Interviewer: Which surface of the target does this antibody Fv cover? The target is a putative Se/S carrier protein-like domain-containing protein from Eubacteriales, possibly just one domain of it.

The target sequence is: MDYGVITFTSTYGAIYAQKVLRGVADVLTMPVLREISLGCGIAVRFQPEDLDAVRAALAASTLKPGEYAFYGVTGSGGALRAERLP

The starting Fv is: VH: QITLKESGPTLVKPTQTLTLTCTFSGFSLDTVGIDVSWIRQPPGKALEWLASIDYNGNEDNNPSLKSRLTVTKDTSKNQVVLTMTNMDPVDTATYYCARTEVDEESYIPFDIWGQGTLVTVSS VL: DIQMTQSPSSLSTSVGDRVTITCRASQDIIDVLAWYQQKPGKAPKLLIYAANNLQSGVASRFSGSGSGTDFTFTISSLQPEDVATYFCQQGLSRVLTFGQGTKLEIK

Backbone model:
Amino acid sequence: MDYGVITFTSTYGAIYAQKVLRGVADVLTMPVLREISLGCGIAVRFQPEDLDAVRAALAASTLKPGEYAFYGVTGSGGALRAERLP
Amino acid sequence: QITLKESGPTLVKPTQTLTLTCTFSGFSLDTVGIDVSWIRQPPGKALEWLASIDYNGNEDNNPSLKSRLTVTKDTSKNQVVLTMTNMDPVDTATYYCARTEVDEESYIPFDIWGQGTLVTVSS
Amino acid sequence: DIQMTQSPSSLSTSVGDRVTITCRASQDIIDVLAWYQQKPGKAPKLLIYAANNLQSGVASRFSGSGSGTDFTFTISSLQPEDVATYFCQQGLSRVLTFGQGTKLEIK
């Protein structure tokens, strides 16, 4: 994957996750990609090499498993693909 | 009751270092999602965010001022300290500290402010 | 940095009038936008957070709307105690930025 994206059930979950990930990974807040196609919301972008660290940090937080989901993104423009990760 | 109060010198000479202390009560800075920030306002001008410090002591600084700013905390004293080096007359402003609260259900930026302290930079 | 532009920079109107102030972000901030009221010599007071949520203890005549880059703050019926400067603020990026302010006066 070219980068990872975390989606959240709420805006506040996304902002809270950024604070949880501080010092764990360099992340960017962004609008949820259209290719994920689940409406408006905030997402968090991270580098592929940080996936395991990001998973561990969110799992140790007060965020519940159903409050976020991971996607791997490849390509750009019309060739952009987003795939749900386990 | 949650309170914040700024303290420190009100007059500083050019090139000196300013040290301001924010003393707070009614909340803990050890909780994830609770930040304390410094904001300034030159007389008659807009608010300018300077820096924030989180529960782990991580700071974010305004990039235009980053080399001049340090923020530290002492949770045992309920204090956050701003240090700003190489003061200039253009830095004359009212300096505020303020709290941000975020959790998985809400984000409430700068919900509580100190009363502010005017710092004049003059020879 | 995300630039926040308010309009108008000042406004003079009558008690009972509807007041509208706009705030434009230089890039998409989704809904992470707050509005503050500041009276002379006082610290700012949070009125609206997340674009349209009224802070506890704030009068219902205040409201906010918008998403993305264009946001609106409304006072449904201006009261004498509403004379103040109003600021918007984005909280999406780690570098927080405020609008330049709108000074509201009564004729």

Designer: It covers a helix bearing the target's Tyr12, Ile15, Tyr16 and Lys19, the following loop at Arg22, and neighbouring patches around Ile42 and Thr62. Every structure and outcome here is computed by a prediction model, not measured. Binder residues are marked VH or VL, and numbering runs sequentially along each chain.

Interviewer: Call the best design so far the parent. What does VH D103Y do to it?

Designer: Predicted affinity falls. VH Asp103, in CDR-H3, only grazes the target's Tyr12 and Tyr16. The tyrosine cannot be placed reliably, so the contacts offer no explanation. The starting design remains the parent.

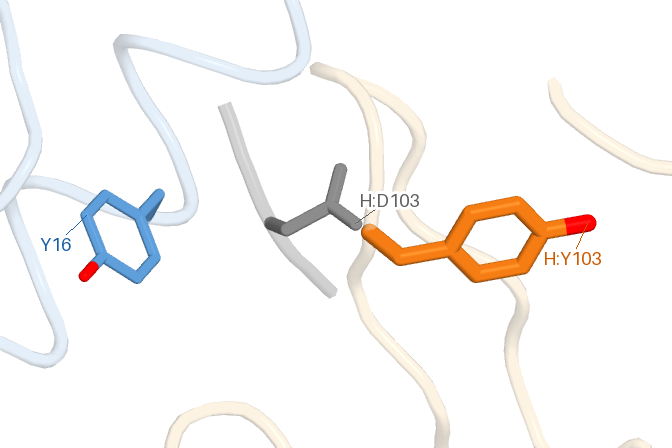
VH D103Y is overlaid on the parent's pose near target Tyr16, with the old side chain gray, the new one orange and target residues blue. The close-ups each come from a single predicted structure, whose polar contacts are dashed; the text counts only contacts that most of the models share.

Interviewer: What about VH N58F + VL I30Y?

Designer: Predicted affinity rises. In CDR-H2, VH Asn58 rests against target Arg22, while phenylalanine extends over Gly23 too. Glycine leaves the backbone exposed, which can suit a flat ring. In CDR-L1, VL Ile30 touches the target's Pro31, Gly41 and Ile42. Tyrosine gives up Pro31, keeps the others and adds a hydrogen bond to the Gly41 backbone.

Nearby, VL Asp31 gains a hydrogen bond to target Tyr12, although VH Val102 and VH Tyr107 lose contact with target Ile15. Either swap could be responsible for the gain, and both go into the new parent.

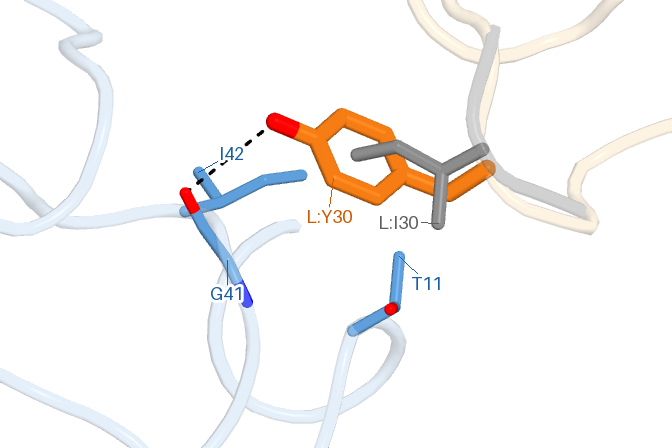
VL I30Y is shown beside target Thr11, Gly41 and Ile42, with the old binder overlaid on the new pose.

Interviewer: How does VH V32R compare?

Designer: Predicted affinity is about the same. VH Val32, in CDR-H1, lies against target Tyr16, whereas arginine only brushes it and finds no charged partner. That suggests the valine's contact contributes little. The parent keeps valine.

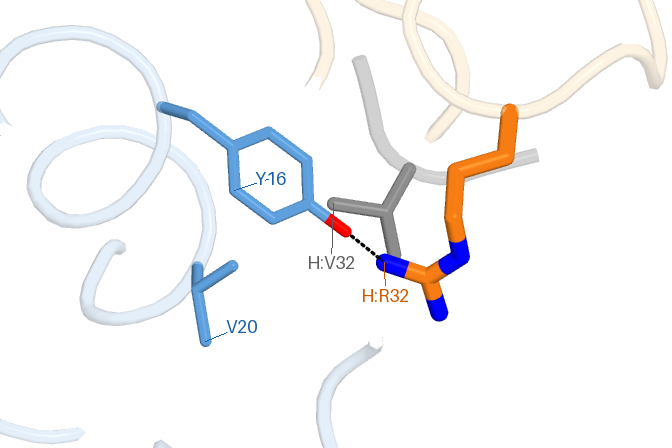
VH V32R is shown with target Tyr16 and Val20.

Interviewer: And VH Y55L?

Designer: This design has higher predicted affinity and becomes the parent. VH Tyr55, in CDR-H2, just skims the target's Lys19 and Val20, and leucine makes no lasting contact at all. The gains appear elsewhere: VH Val32 meets target Lys19, VH Val102 returns to target Ile15, and VL Leu92 settles against target Ile42. Replacing the tyrosine may let the surrounding loops seat better.

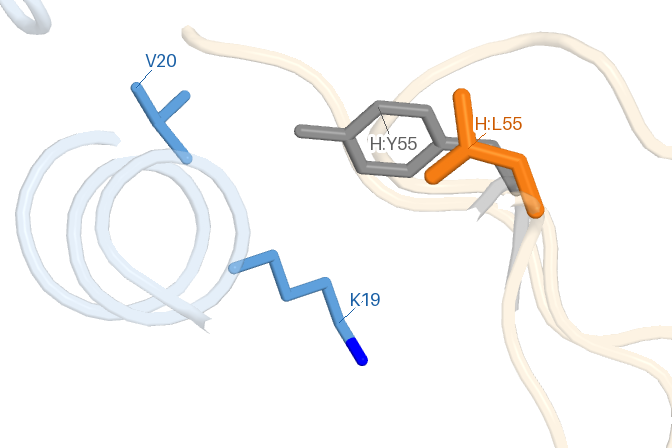
VH Y55L is shown with target Lys19 and Val20.

Interviewer: What happens with VH L55W + VH V102M?

Designer: Predicted affinity rises. Where leucine has no steady partner, VH Trp55 lies against the target's Tyr16 and Lys19. Its broad ring suits both an aromatic neighbour and the hydrocarbon stem of a lysine, so bulk alone is unlikely to be the drawback of the original tyrosine. In CDR-H3, VH Val102 touches target Ile15 and Lys19, and methionine keeps only Lys19.

VH Asp60 also gains a salt bridge to target Lys19, and VH Glu104 forms a backbone-to-backbone hydrogen bond with target Gly13. Against that, VH Val32 leaves target Lys19 and Val20, and VH Glu105 approaches the similarly charged target Glu67. The credit cannot be split between the swaps, and both carry forward.

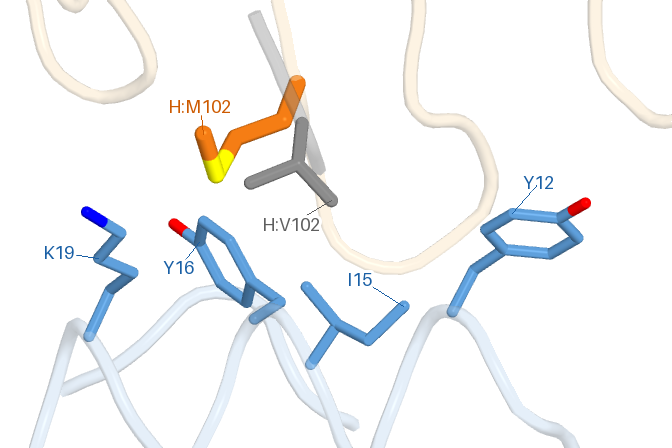
VH V102M is shown among target Tyr12, Ile15, Tyr16 and Lys19.

Interviewer: What does VH F58Y do?

Designer: It leaves predicted affinity essentially unchanged. Either ring covers the target's Arg22 and Gly23, and the added hydroxyl gains no bond to the target. VL Leu92 loses its contact with target Ile42 at no evident cost. Phenylalanine stays in the parent.

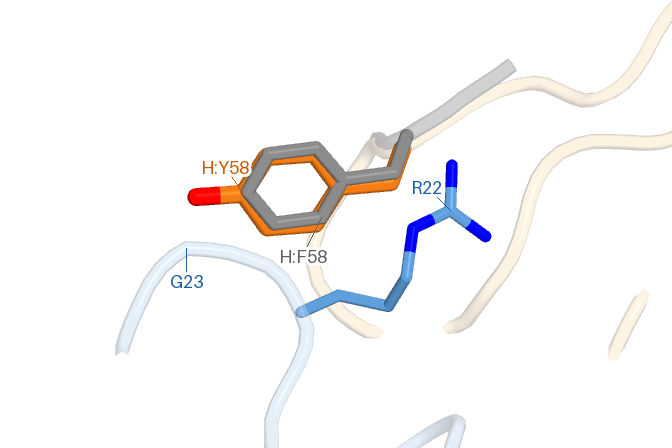
VH F58Y is shown beside target Arg22 and Gly23.

Interviewer: How does VH D60E + VH E104N fare?

Designer: Predicted affinity is lower. VH Asp60, in CDR-H2, forms salt bridges with the target's Lys19 and Arg22, but the longer glutamate holds only Arg22. Reach may therefore matter as well as charge.

In CDR-H3, asparagine keeps VH Glu104's contacts with target Tyr16, Thr62 and Leu63, including the hydrogen bond to Thr62. It adds a hydrogen bond to target Glu67 but loses the backbone bond to Gly13. VL Leu92 also leaves target Ile42. Either swap could cause the fall, and neither is kept.

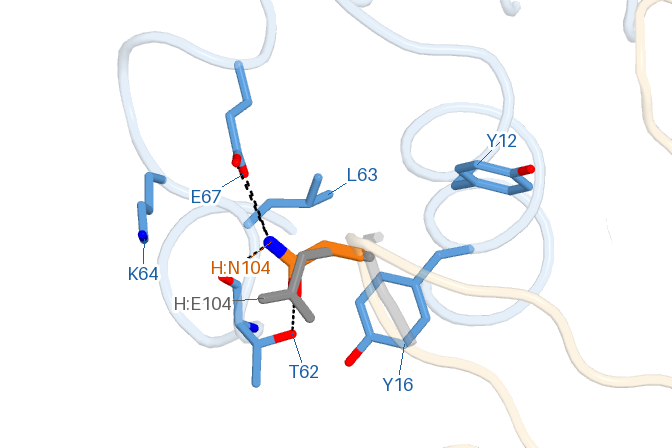
VH E104N is shown with target Tyr12, Tyr16, Thr62, Leu63, Lys64 and Glu67.

Interviewer: What about VH E105D + VL N53K?

Designer: Predicted affinity holds roughly steady. Shortening VH Glu105 to aspartate in CDR-H3 still leaves a negative charge near target Glu67, so any repulsion presumably remains. At VL position 53, in CDR-L2, neither asparagine nor lysine consistently reaches the target. The parent is unchanged.

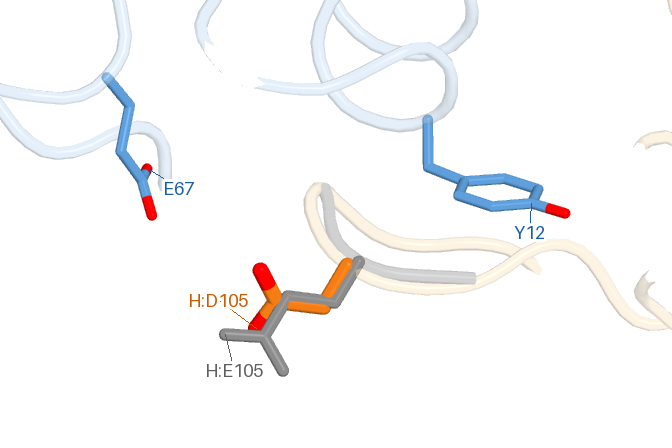
VH E105D is shown with target Tyr12 and Glu67.

Interviewer: And VH F58N + VL Y30F?

Designer: Predicted affinity falls. VH Asn58 still touches target Arg22 but no longer covers Gly23. VL Phe30 stays against the target's Gly41 and Ile42, yet without the hydroxyl it loses the hydrogen bond to Gly41, along with the contact at Thr11. The backbone hydrogen bond between VL Asp31 and target Tyr12 goes too. Both sites give something up, so neither can be singled out, and the parent stands.

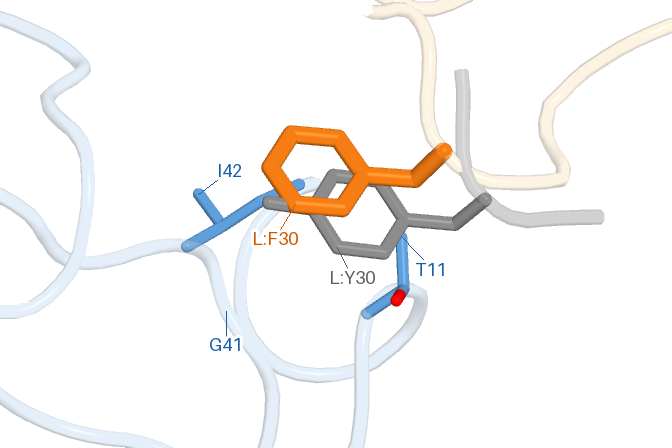
VL Y30F is shown beside target Thr11, Gly41 and Ile42.

Interviewer: What comes of VL Y30G + VL R94K?

Designer: This design has lower predicted affinity. Glycine has no side chain to replace VL Tyr30's contacts with target Thr11, Gly41 and Ile42, and VL Asp31 again loses its backbone bond with target Tyr12. In CDR-L3, VL Arg94 lies against target Arg22 despite their shared positive charge, while lysine has no stable contact. Losing the tyrosine is a plausible cause, though this pair cannot establish it. Neither swap carries forward.

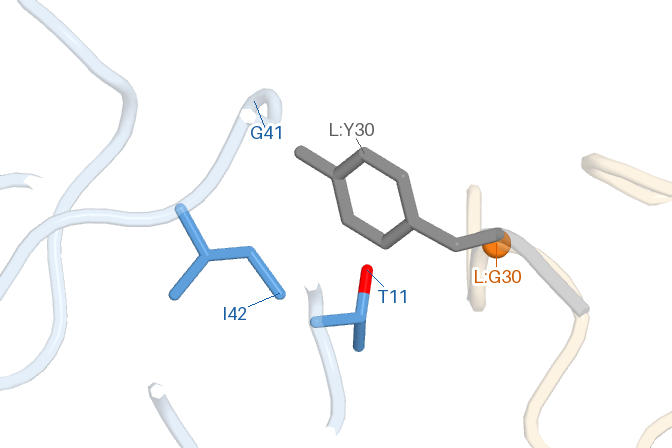
VL Y30G is shown with target Thr11, Gly41 and Ile42.

Interviewer: How about VH E104Y + VL R94W?

Designer: Predicted affinity is lower than the parent's. VH Tyr104 keeps the backbone bond to target Gly13 and the contacts with Tyr16, Thr62 and Leu63. It also reaches target Glu67 and hydrogen bonds to Lys64, but the glutamate's hydrogen bond to Thr62 is gone. VL Trp94 gives up the arginine's contact with target Arg22 and finds no replacement. The new contacts evidently do not make up for the cost, and the parent stays.

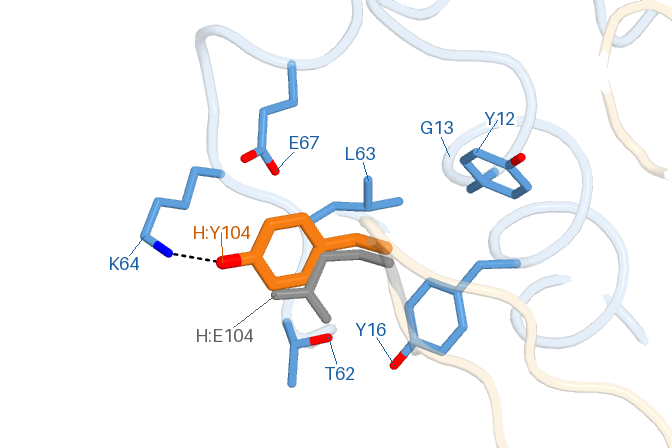
VH E104Y is shown among target Tyr12, Gly13, Tyr16, Thr62, Leu63, Lys64 and Glu67.

Interviewer: What does VH F58N + VL Y30I do?

Designer: Predicted affinity falls sharply, so the parent is retained. These swaps restore the starting residues. VH Asn58 loses target Gly23, while VL Ile30 touches the target's Gly41 and Ile42 without the tyrosine's hydrogen bond or its reach to Thr11. VL Asp31's backbone bond with target Tyr12 also disappears.

This design differs from VH F58N + VL Y30F only at VL position 30, and its fall is larger. A flat ring therefore seems to fit that patch better than a branched side chain, even though both touch the same residues.

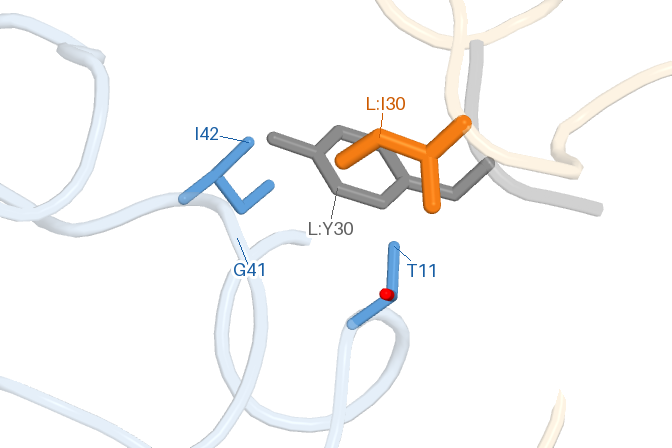
VL Y30I is shown beside target Thr11, Gly41 and Ile42.

Interviewer: And VH F58Y + VL R94W?

Designer: Predicted affinity hardly moves, and the parent stays. VH Tyr58 covers the target's Arg22 and Gly23 as phenylalanine does, while VL Trp94 again loses the contact with Arg22. Since VH F58Y alone is also neutral, VL Arg94 appears dispensable. That points to VH E104Y as the likelier cause of the fall when it is paired with VL R94W.

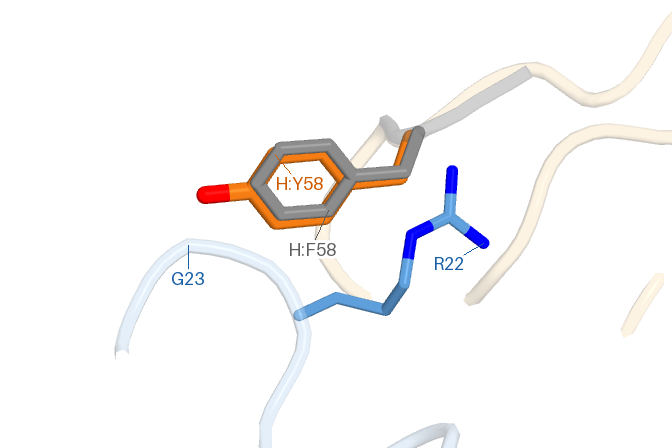
VH F58Y is shown with target Arg22 and Gly23.

Interviewer: What happens with VH D103K + VL G91Q?

Designer: Predicted affinity falls. VH Asp103 grazes the target's Tyr12 and Tyr16, and lysine grazes only Tyr12. At VL position 91, in CDR-L3, glycine and glutamine both just brush target Ile15.

The larger changes are indirect. VH Asp60 loses its salt bridge to target Lys19, and VH Glu104 loses its backbone bond to target Gly13 and its contact with Tyr16. Meanwhile, VH Met102 picks up target Ile15 and Tyr16, and VH Glu105 comes against target Glu67. One or both swaps may shift how the loops sit. Neither is kept.

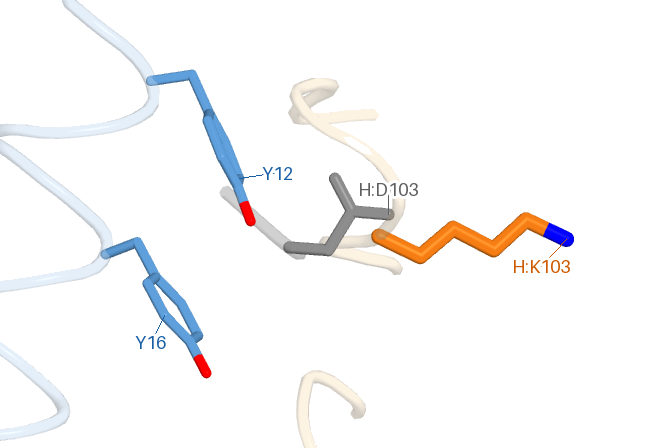
VH D103K is shown with target Tyr12 and Tyr16.

Interviewer: How does VH F58E compare?

Designer: Its predicted affinity is lower. Glutamate might seem a natural partner for target Arg22, but it touches that residue without forming a salt bridge and loses the phenylalanine's contact with Gly23. Taken with the neutral tyrosine swap, this suggests the site favors an aromatic face over a complementary charge. The parent keeps phenylalanine.

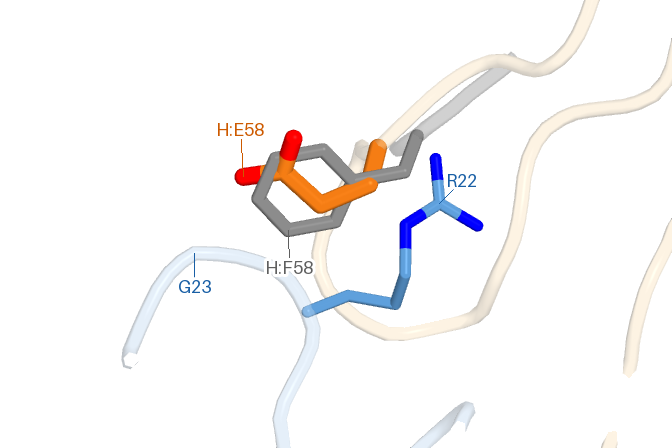
VH F58E is shown beside target Arg22 and Gly23.

Interviewer: Which design is best overall?

Designer: It is the parent carrying VH Y55W + VH N58F + VH V102M + VL I30Y. Its predicted affinity is far higher than the starting design's, and its interface is modelled with moderate confidence.

Its sequence is: VH: QITLKESGPTLVKPTQTLTLTCTFSGFSLDTVGIDVSWIRQPPGKALEWLASIDWNGFEDNNPSLKSRLTVTKDTSKNQVVLTMTNMDPVDTATYYCARTEMDEESYIPFDIWGQGTLVTVSS VL: DIQMTQSPSSLSTSVGDRVTITCRASQDIYDVLAWYQQKPGKAPKLLIYAANNLQSGVASRFSGSGSGTDFTFTISSLQPEDVATYFCQQGLSRVLTFGQGTKLEIK

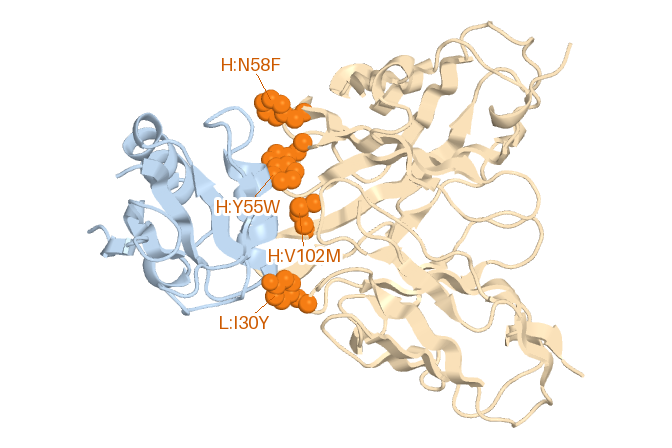
The whole final complex is shown with the target pale blue, the binder pale orange and the side chains that differ from the start as orange spheres.

Interviewer: So what does this target want from a binder?

Designer: The predictions favor aromatic side chains over its glycine-containing patches. At VL position 30 that means tyrosine, which covers target Thr11, Gly41 and Ile42 and bonds to the backbone. At VH position 58 it means phenylalanine or tyrosine across target Arg22 and Gly23. Along the target helix at Tyr16 and Lys19, VH Trp55 and VH Met102 are favored as a pair.

Acidic side chains meet the target's basic ones in the best model: VH Asp35 pairs with Lys19, VH Asp54 with Arg22, and VH Asp60 with both. VH Glu104 bonds to target Gly13 and Thr62, and VL Asp31 to target Tyr12. These look worth preserving, although no swap tests any of them alone.

The predictions argue against glutamate at VH position 58, isoleucine at VL position 30 and tyrosine in place of VH Asp103, however light that aspartate's contacts are. With less certainty, they also disfavor glycine at VL position 30 and replacing VH Asp60 or VH Glu104. VH positions 32 and 105 and VL positions 53 and 94 tolerate some change, but show no gain in predicted affinity.